# Editing a minibinder against a Rhodopirellula protein disulfide-isomerase

The target is protein disulfide-isomerase from Rhodopirellula, possibly a single domain of it.

Target sequence: MAAMTVFIGLVSSTASAEMPIIGKVVSSLSASKVARPSATELVSADTPMWHDDFDSGWAAARRSGRPMLIFITSEDCRFCDAMKQNTFCDASIRSRLANGFVPIILRPDTNPNILARIPVTTYPTTLLAVPRGKVIAHRVGYQPPDRLHELLGLAPSSPN

Starting binder: QNAEDPLDYLILQLYYLMLKEAGGNFSVYVNEKTGYFIIYDEKKDRIVGAFPKSGDYKLKDYKKVPDDEVSEKMEEYFEKRIKQ

All structures and binding outcomes described here come from computation, not from measurement.

1. The first step edits binder Pro6 to Ala, in the first helix, and Ser71 to Glu, in the second. Predicted binding is much stronger, and this design becomes the incumbent, the best so far. The starting binder could not be placed reliably on the target, whereas Ala6 now rests against target Phe54 and Trp58. Glu71 finds no lasting partner. Proline lacks the backbone NH used in helical hydrogen bonding, so alanine may steady the helix while offering a methyl group to the aromatic rings. Because the edits come together, neither can be credited alone.

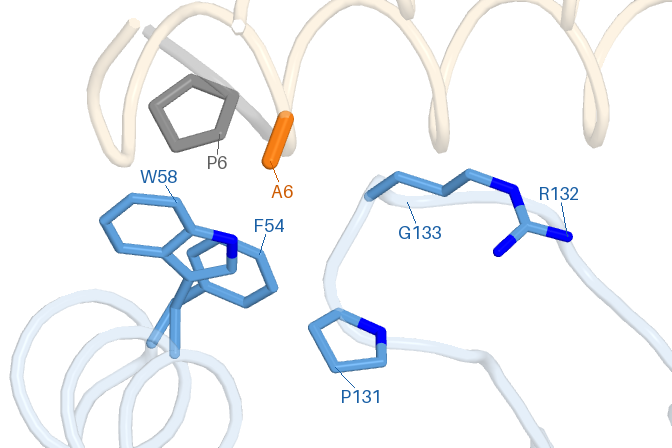
Pro6 to Ala near target Phe54 and Trp58, with the old side chain in gray, the new one in orange and target residues in blue. Dashes in these pictures mark polar contacts in a single prediction; the description keeps to bonds found in a majority of the models.

2. Binder Ile11, in the first helix, is edited to Ala. Predicted binding is about the same, so the incumbent stays. Isoleucine lies against target Arg117, while alanine only grazes Arg117, Ile118 and Pro119. Binder Leu7 picks up target Ile118, which may offset the loss.

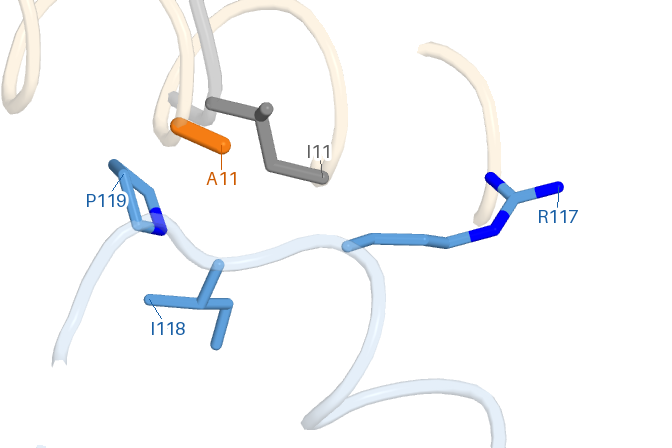
Ile11 to Ala beside target Arg117, Ile118 and Pro119.

3. Editing binder Tyr9 to Gln, on the same helix, leaves predicted binding essentially unchanged, and the edit is dropped. Tyrosine lies across target loop residues Gly133 and Lys134. Glutamine gives up Lys134 but still touches Gly133 and hydrogen bonds to its backbone. The exchange of ring packing for a polar contact appears to be an even one.

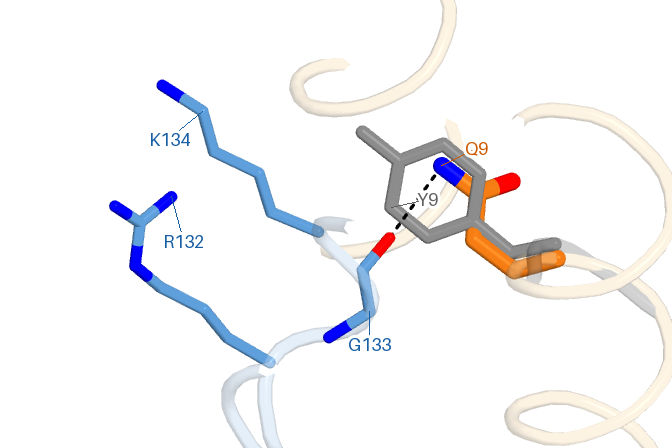
Tyr9 to Gln beside target Arg132, Gly133 and Lys134.

4. With Gln13 to Leu, also in the binder's first helix, predicted binding is weaker and the incumbent stands. Glutamine hydrogen bonds to the backbone of target Gly133 and Val135 and packs against Lys134 and Val135. Leucine keeps the packing, but its hydrocarbon side chain cannot form hydrogen bonds. The likely cost is covering polar backbone groups without giving them a partner.

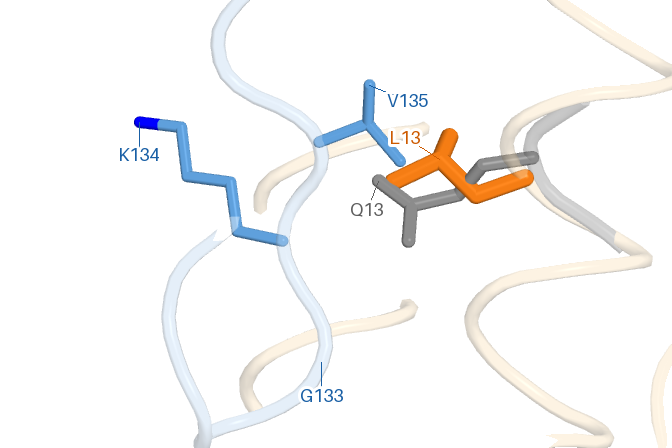
Gln13 to Leu beside target Gly133, Lys134 and Val135.

5. Binder Ile11 is next edited to Thr. There is little change in predicted binding, and isoleucine stays. Threonine, also branched but smaller and more polar, touches target Ile118 in place of Arg117. Together with step 2, this suggests that position 11 does not depend on a large hydrophobic side chain.

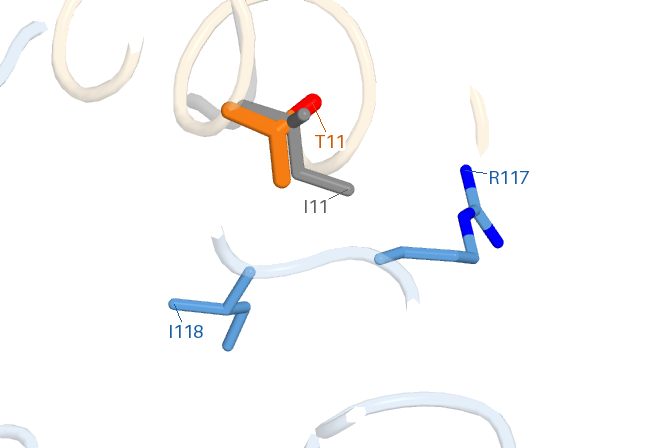
Ile11 to Thr near target Arg117 and Ile118.

6. The edit of binder Leu10 to Glu makes predicted binding far weaker and is discarded. In the incumbent, Leu10 extends from the first helix onto target Leu127, in a strand, and Val135, in a loop. With glutamate, the binder has no dependable docked position. A carboxylate is costly to remove from water, and these nonpolar neighbors would offer nothing in return.

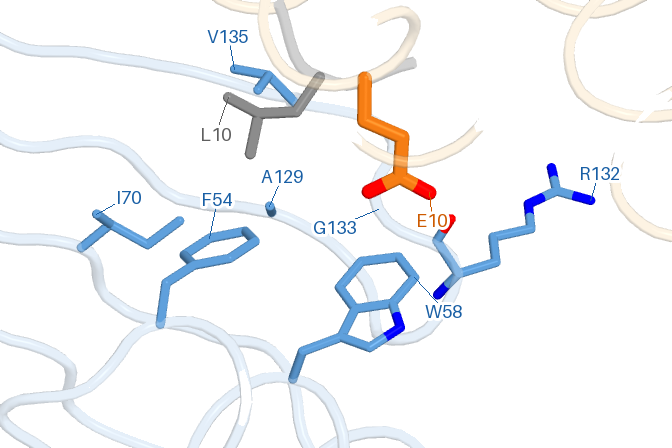
Leu10 to Glu among target residues including Phe54, Ile70, Ala129 and Val135.

7. Binder Glu4, near the start of the first helix, is edited to Ala. Predicted binding holds level, and the incumbent is kept. Glutamate forms a salt bridge with target Arg117, whereas alanine makes no persistent contact. The bridge seems to add little, as is common for charge pairs that compete with water.

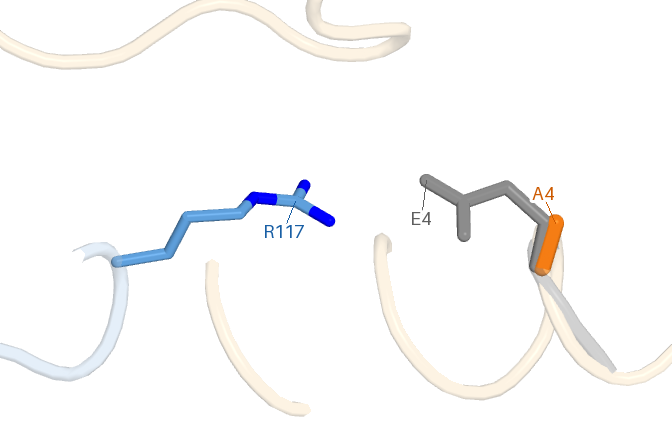
Glu4 to Ala near target Arg117.

8. When binder Leu10 is edited to Ala, predicted binding is again much weaker, and leucine is retained. The contact with target Leu127 and Val135 gives way to an uncertain placement of the whole binder. Alanine brings no charge, so buried charge cannot explain both this result and step 6. The shared loss is leucine's nonpolar bulk, which probably anchors the helix.

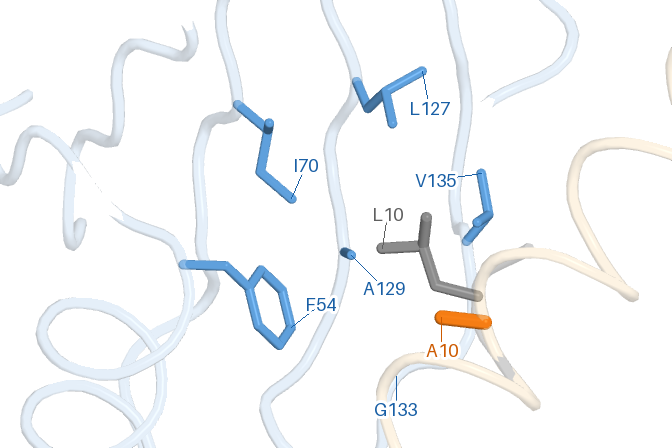
Leu10 to Ala, with the variant laid onto the earlier design's pose, near target Phe54, Leu127 and Val135.

9. Editing binder Glu4 to Arg makes no appreciable difference to predicted binding, so the incumbent remains. The salt bridge to target Arg117 disappears, and the new arginine settles on no target residue. It may simply turn toward solvent, away from the like charge. Negative, neutral and positive side chains all appear acceptable here.

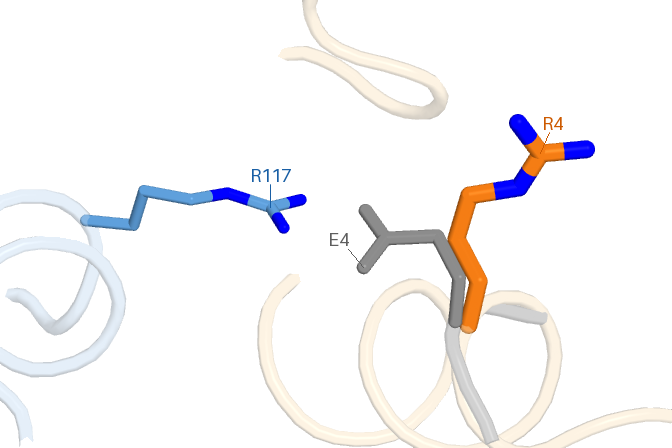
Glu4 to Arg near target Arg117.

10. In the binder's second helix, Glu75 is edited to Asp. Predicted binding is much as before, and the edit is not kept. Either acid forms salt bridges with target Arg132 and Lys134, and aspartate also packs against Lys134. These long, flexible basic side chains can presumably adjust to a shorter partner.

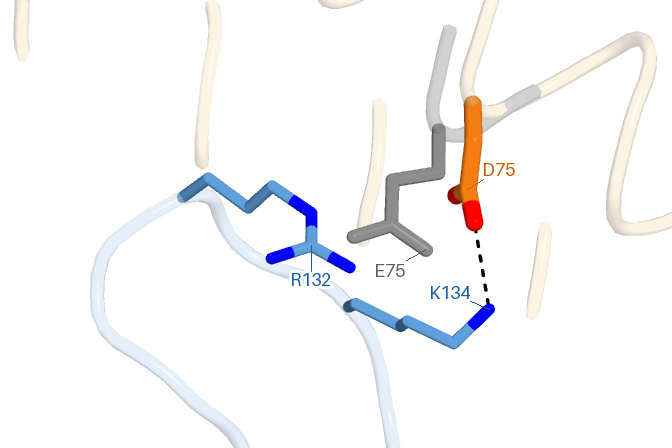
Glu75 to Asp beside target Arg132 and Lys134.

11. Binder Ala3, at the start of the first helix, is edited to Leu. Predicted binding is stronger, and this design becomes the incumbent. Both residues touch target Phe54, Asp55 and Trp58, which lie along a helix, but leucine probably covers more of the aromatic surface. Contacts shift elsewhere too: binder Leu17 reaches target His138, while Leu10 leaves Leu127 and meets Gly133.

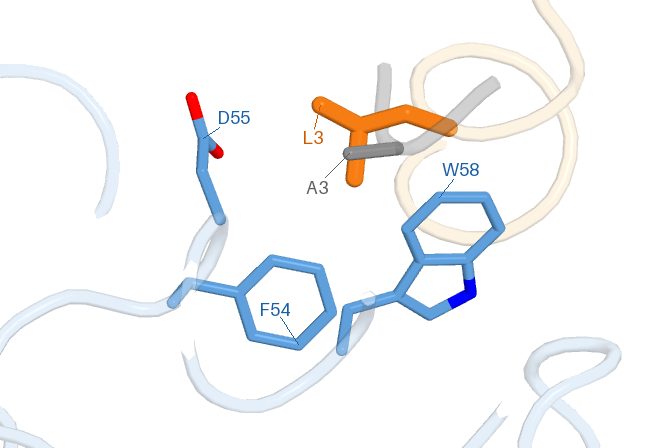
Ala3 to Leu against target Phe54, Asp55 and Trp58.

12. Tyr15 to Phe, in the binder's first helix, leaves predicted binding about level and is set aside. Either ring rests on target Pro119, a common pairing of an aromatic face with proline. The hydroxyl therefore seems dispensable. Binder Leu17 and Met18 lose touch with target His138 at no evident cost.

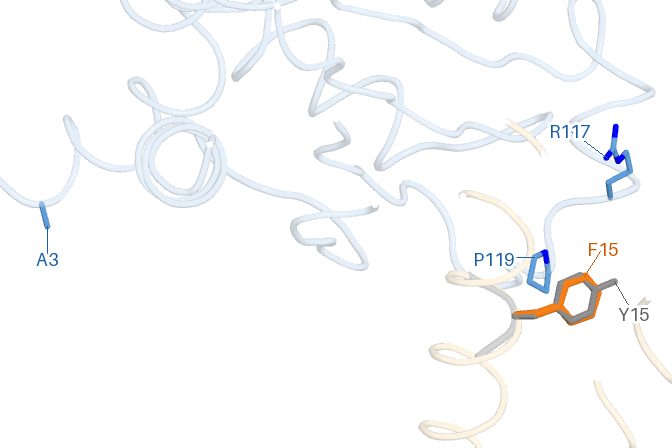
Tyr15 to Phe near target Arg117 and Pro119.

13. Binder Asn2, at the tip of the first helix, is edited to Leu. Far weaker binding is predicted, so the incumbent stays. Asparagine only brushes target Trp58, while leucine packs against it, a gain that does not explain the result. Binder Leu17 does lose target His138, and binder Ile82 loses target Arg132. Asparagine often caps the start of a helix by hydrogen bonding to its backbone, and losing such a cap is one possible cause.

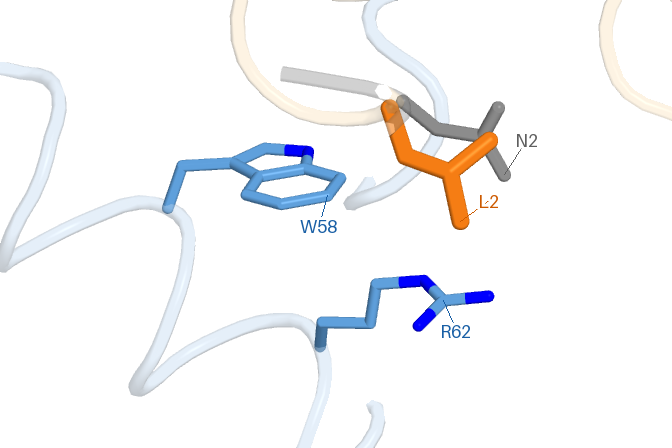
Asn2 to Leu near target Trp58 and Arg62.

14. Editing binder Gln13 to Ser gives stronger predicted binding, and the edit is carried into a new incumbent. Serine gives up the hydrogen bond to target Gly133 but keeps the one to the Val135 backbone and still touches Lys134. Binder Leu10 now packs on target Val135, and binder Tyr9 on target Arg132. Read alongside step 4, this suggests that the bond to Val135 is the useful one, and that a shorter polar side chain lets the helix settle better against the loop.

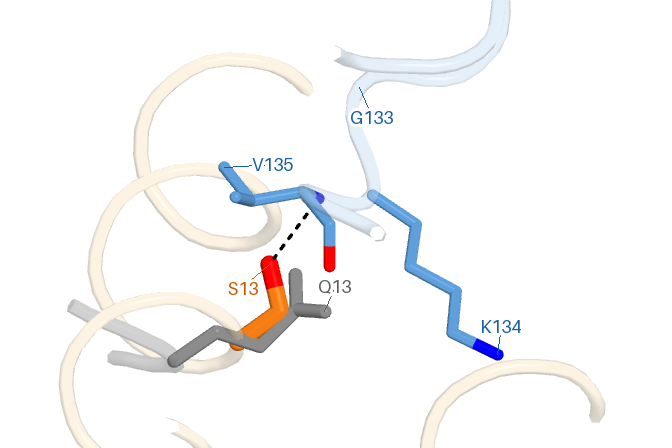
Gln13 to Ser beside target Gly133, Lys134 and Val135.

15. Binder Lys73, in the second helix, is edited to Leu. Predicted binding becomes much weaker, and lysine is kept. Neither residue has a lasting contact with the target, and although binder Leu17 loses target Ile136, the contacts do not account for so large an effect. Replacing a charge with a hydrophobic group may disturb the binder's own structure.

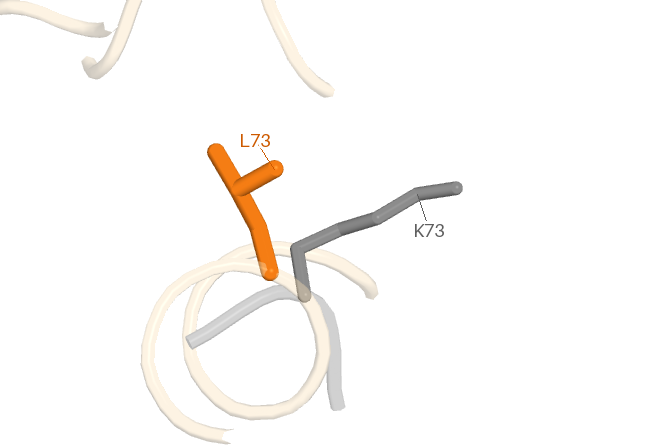
Lys73 to Leu, with the old binder laid onto the new pose and no target residue close enough to be drawn.

16. Binder Tyr15 is edited to Phe again, now alongside Ser13. Predicted binding scarcely moves, and the incumbent is retained. The ring sits on target Pro119 with or without its hydroxyl, supporting the reading of step 12.

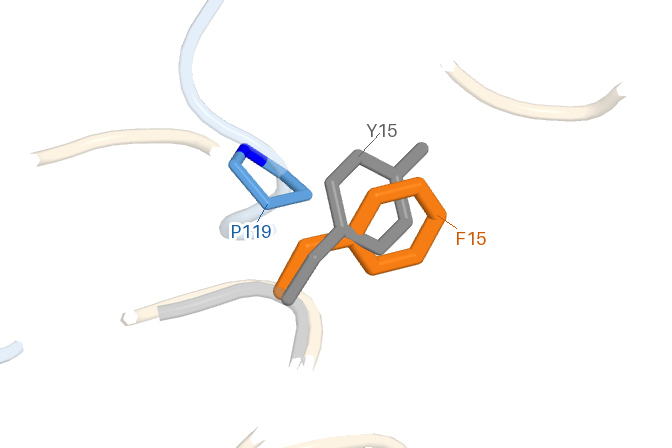
Tyr15 to Phe against target Pro119.

17. This step combines binder Asn2 to Leu with Glu75 to Asp. The pair gives weaker predicted binding and is not adopted. Asn2 already packs against target Trp58 in this incumbent, as does its replacement. Glu75 only skims target Arg132, whereas Asp75 packs against Lys134 and forms a salt bridge with it. These contacts do not explain the decline. Steps 10 and 13 point to Leu2 as the likelier cause, though they test the single edits on earlier incumbents.

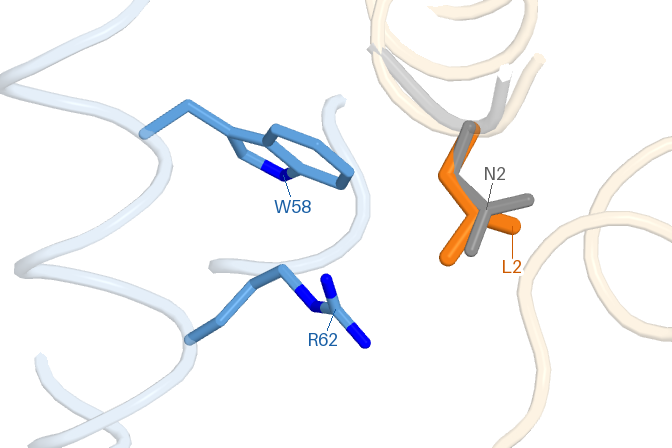
Asn2 to Leu near target Trp58 and Arg62.

The best design overall is the incumbent from step 14, which carries Ala3 to Leu, Pro6 to Ala, Gln13 to Ser and Ser71 to Glu. Its predicted binding is much stronger than that of the starting binder, and its interface is modelled with confidence.

Final binder: QNLEDALDYLILSLYYLMLKEAGGNFSVYVNEKTGYFIIYDEKKDRIVGAFPKSGDYKLKDYKKVPDDEVEEKMEEYFEKRIKQ

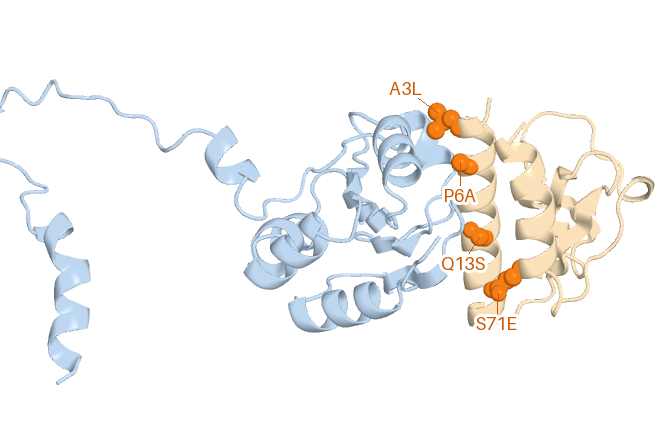
The final complex, with the target in pale blue, the binder in pale orange and side chains that differ from the start as orange spheres.

Against this target, the predictions favor a helix with a continuous nonpolar face. Binder Leu3 and Ala6 cover target Phe54 and Trp58, with leucine preferred to alanine at position 3. Binder position 10, beside target Val135, needs hydrophobic bulk, and position 13 favors a small polar side chain that can hydrogen bond to the Val135 backbone. Binder Leu7, Leu14, Leu17 and Met18 extend the face across target Ile114, Pro119, Leu127, Ile136 and His138, though none is tested by an edit.

On the binder's second helix, Glu71 and Glu79 pair with target Lys134 and Arg132 in the final model, but their separate contributions are unknown. Binder positions 4, 9, 11, 15 and 75 tolerate the single edits tried. The predictions argue against shrinking or charging Leu10, and against putting leucine in place of the polar residues at binder positions 2, 13 and 73.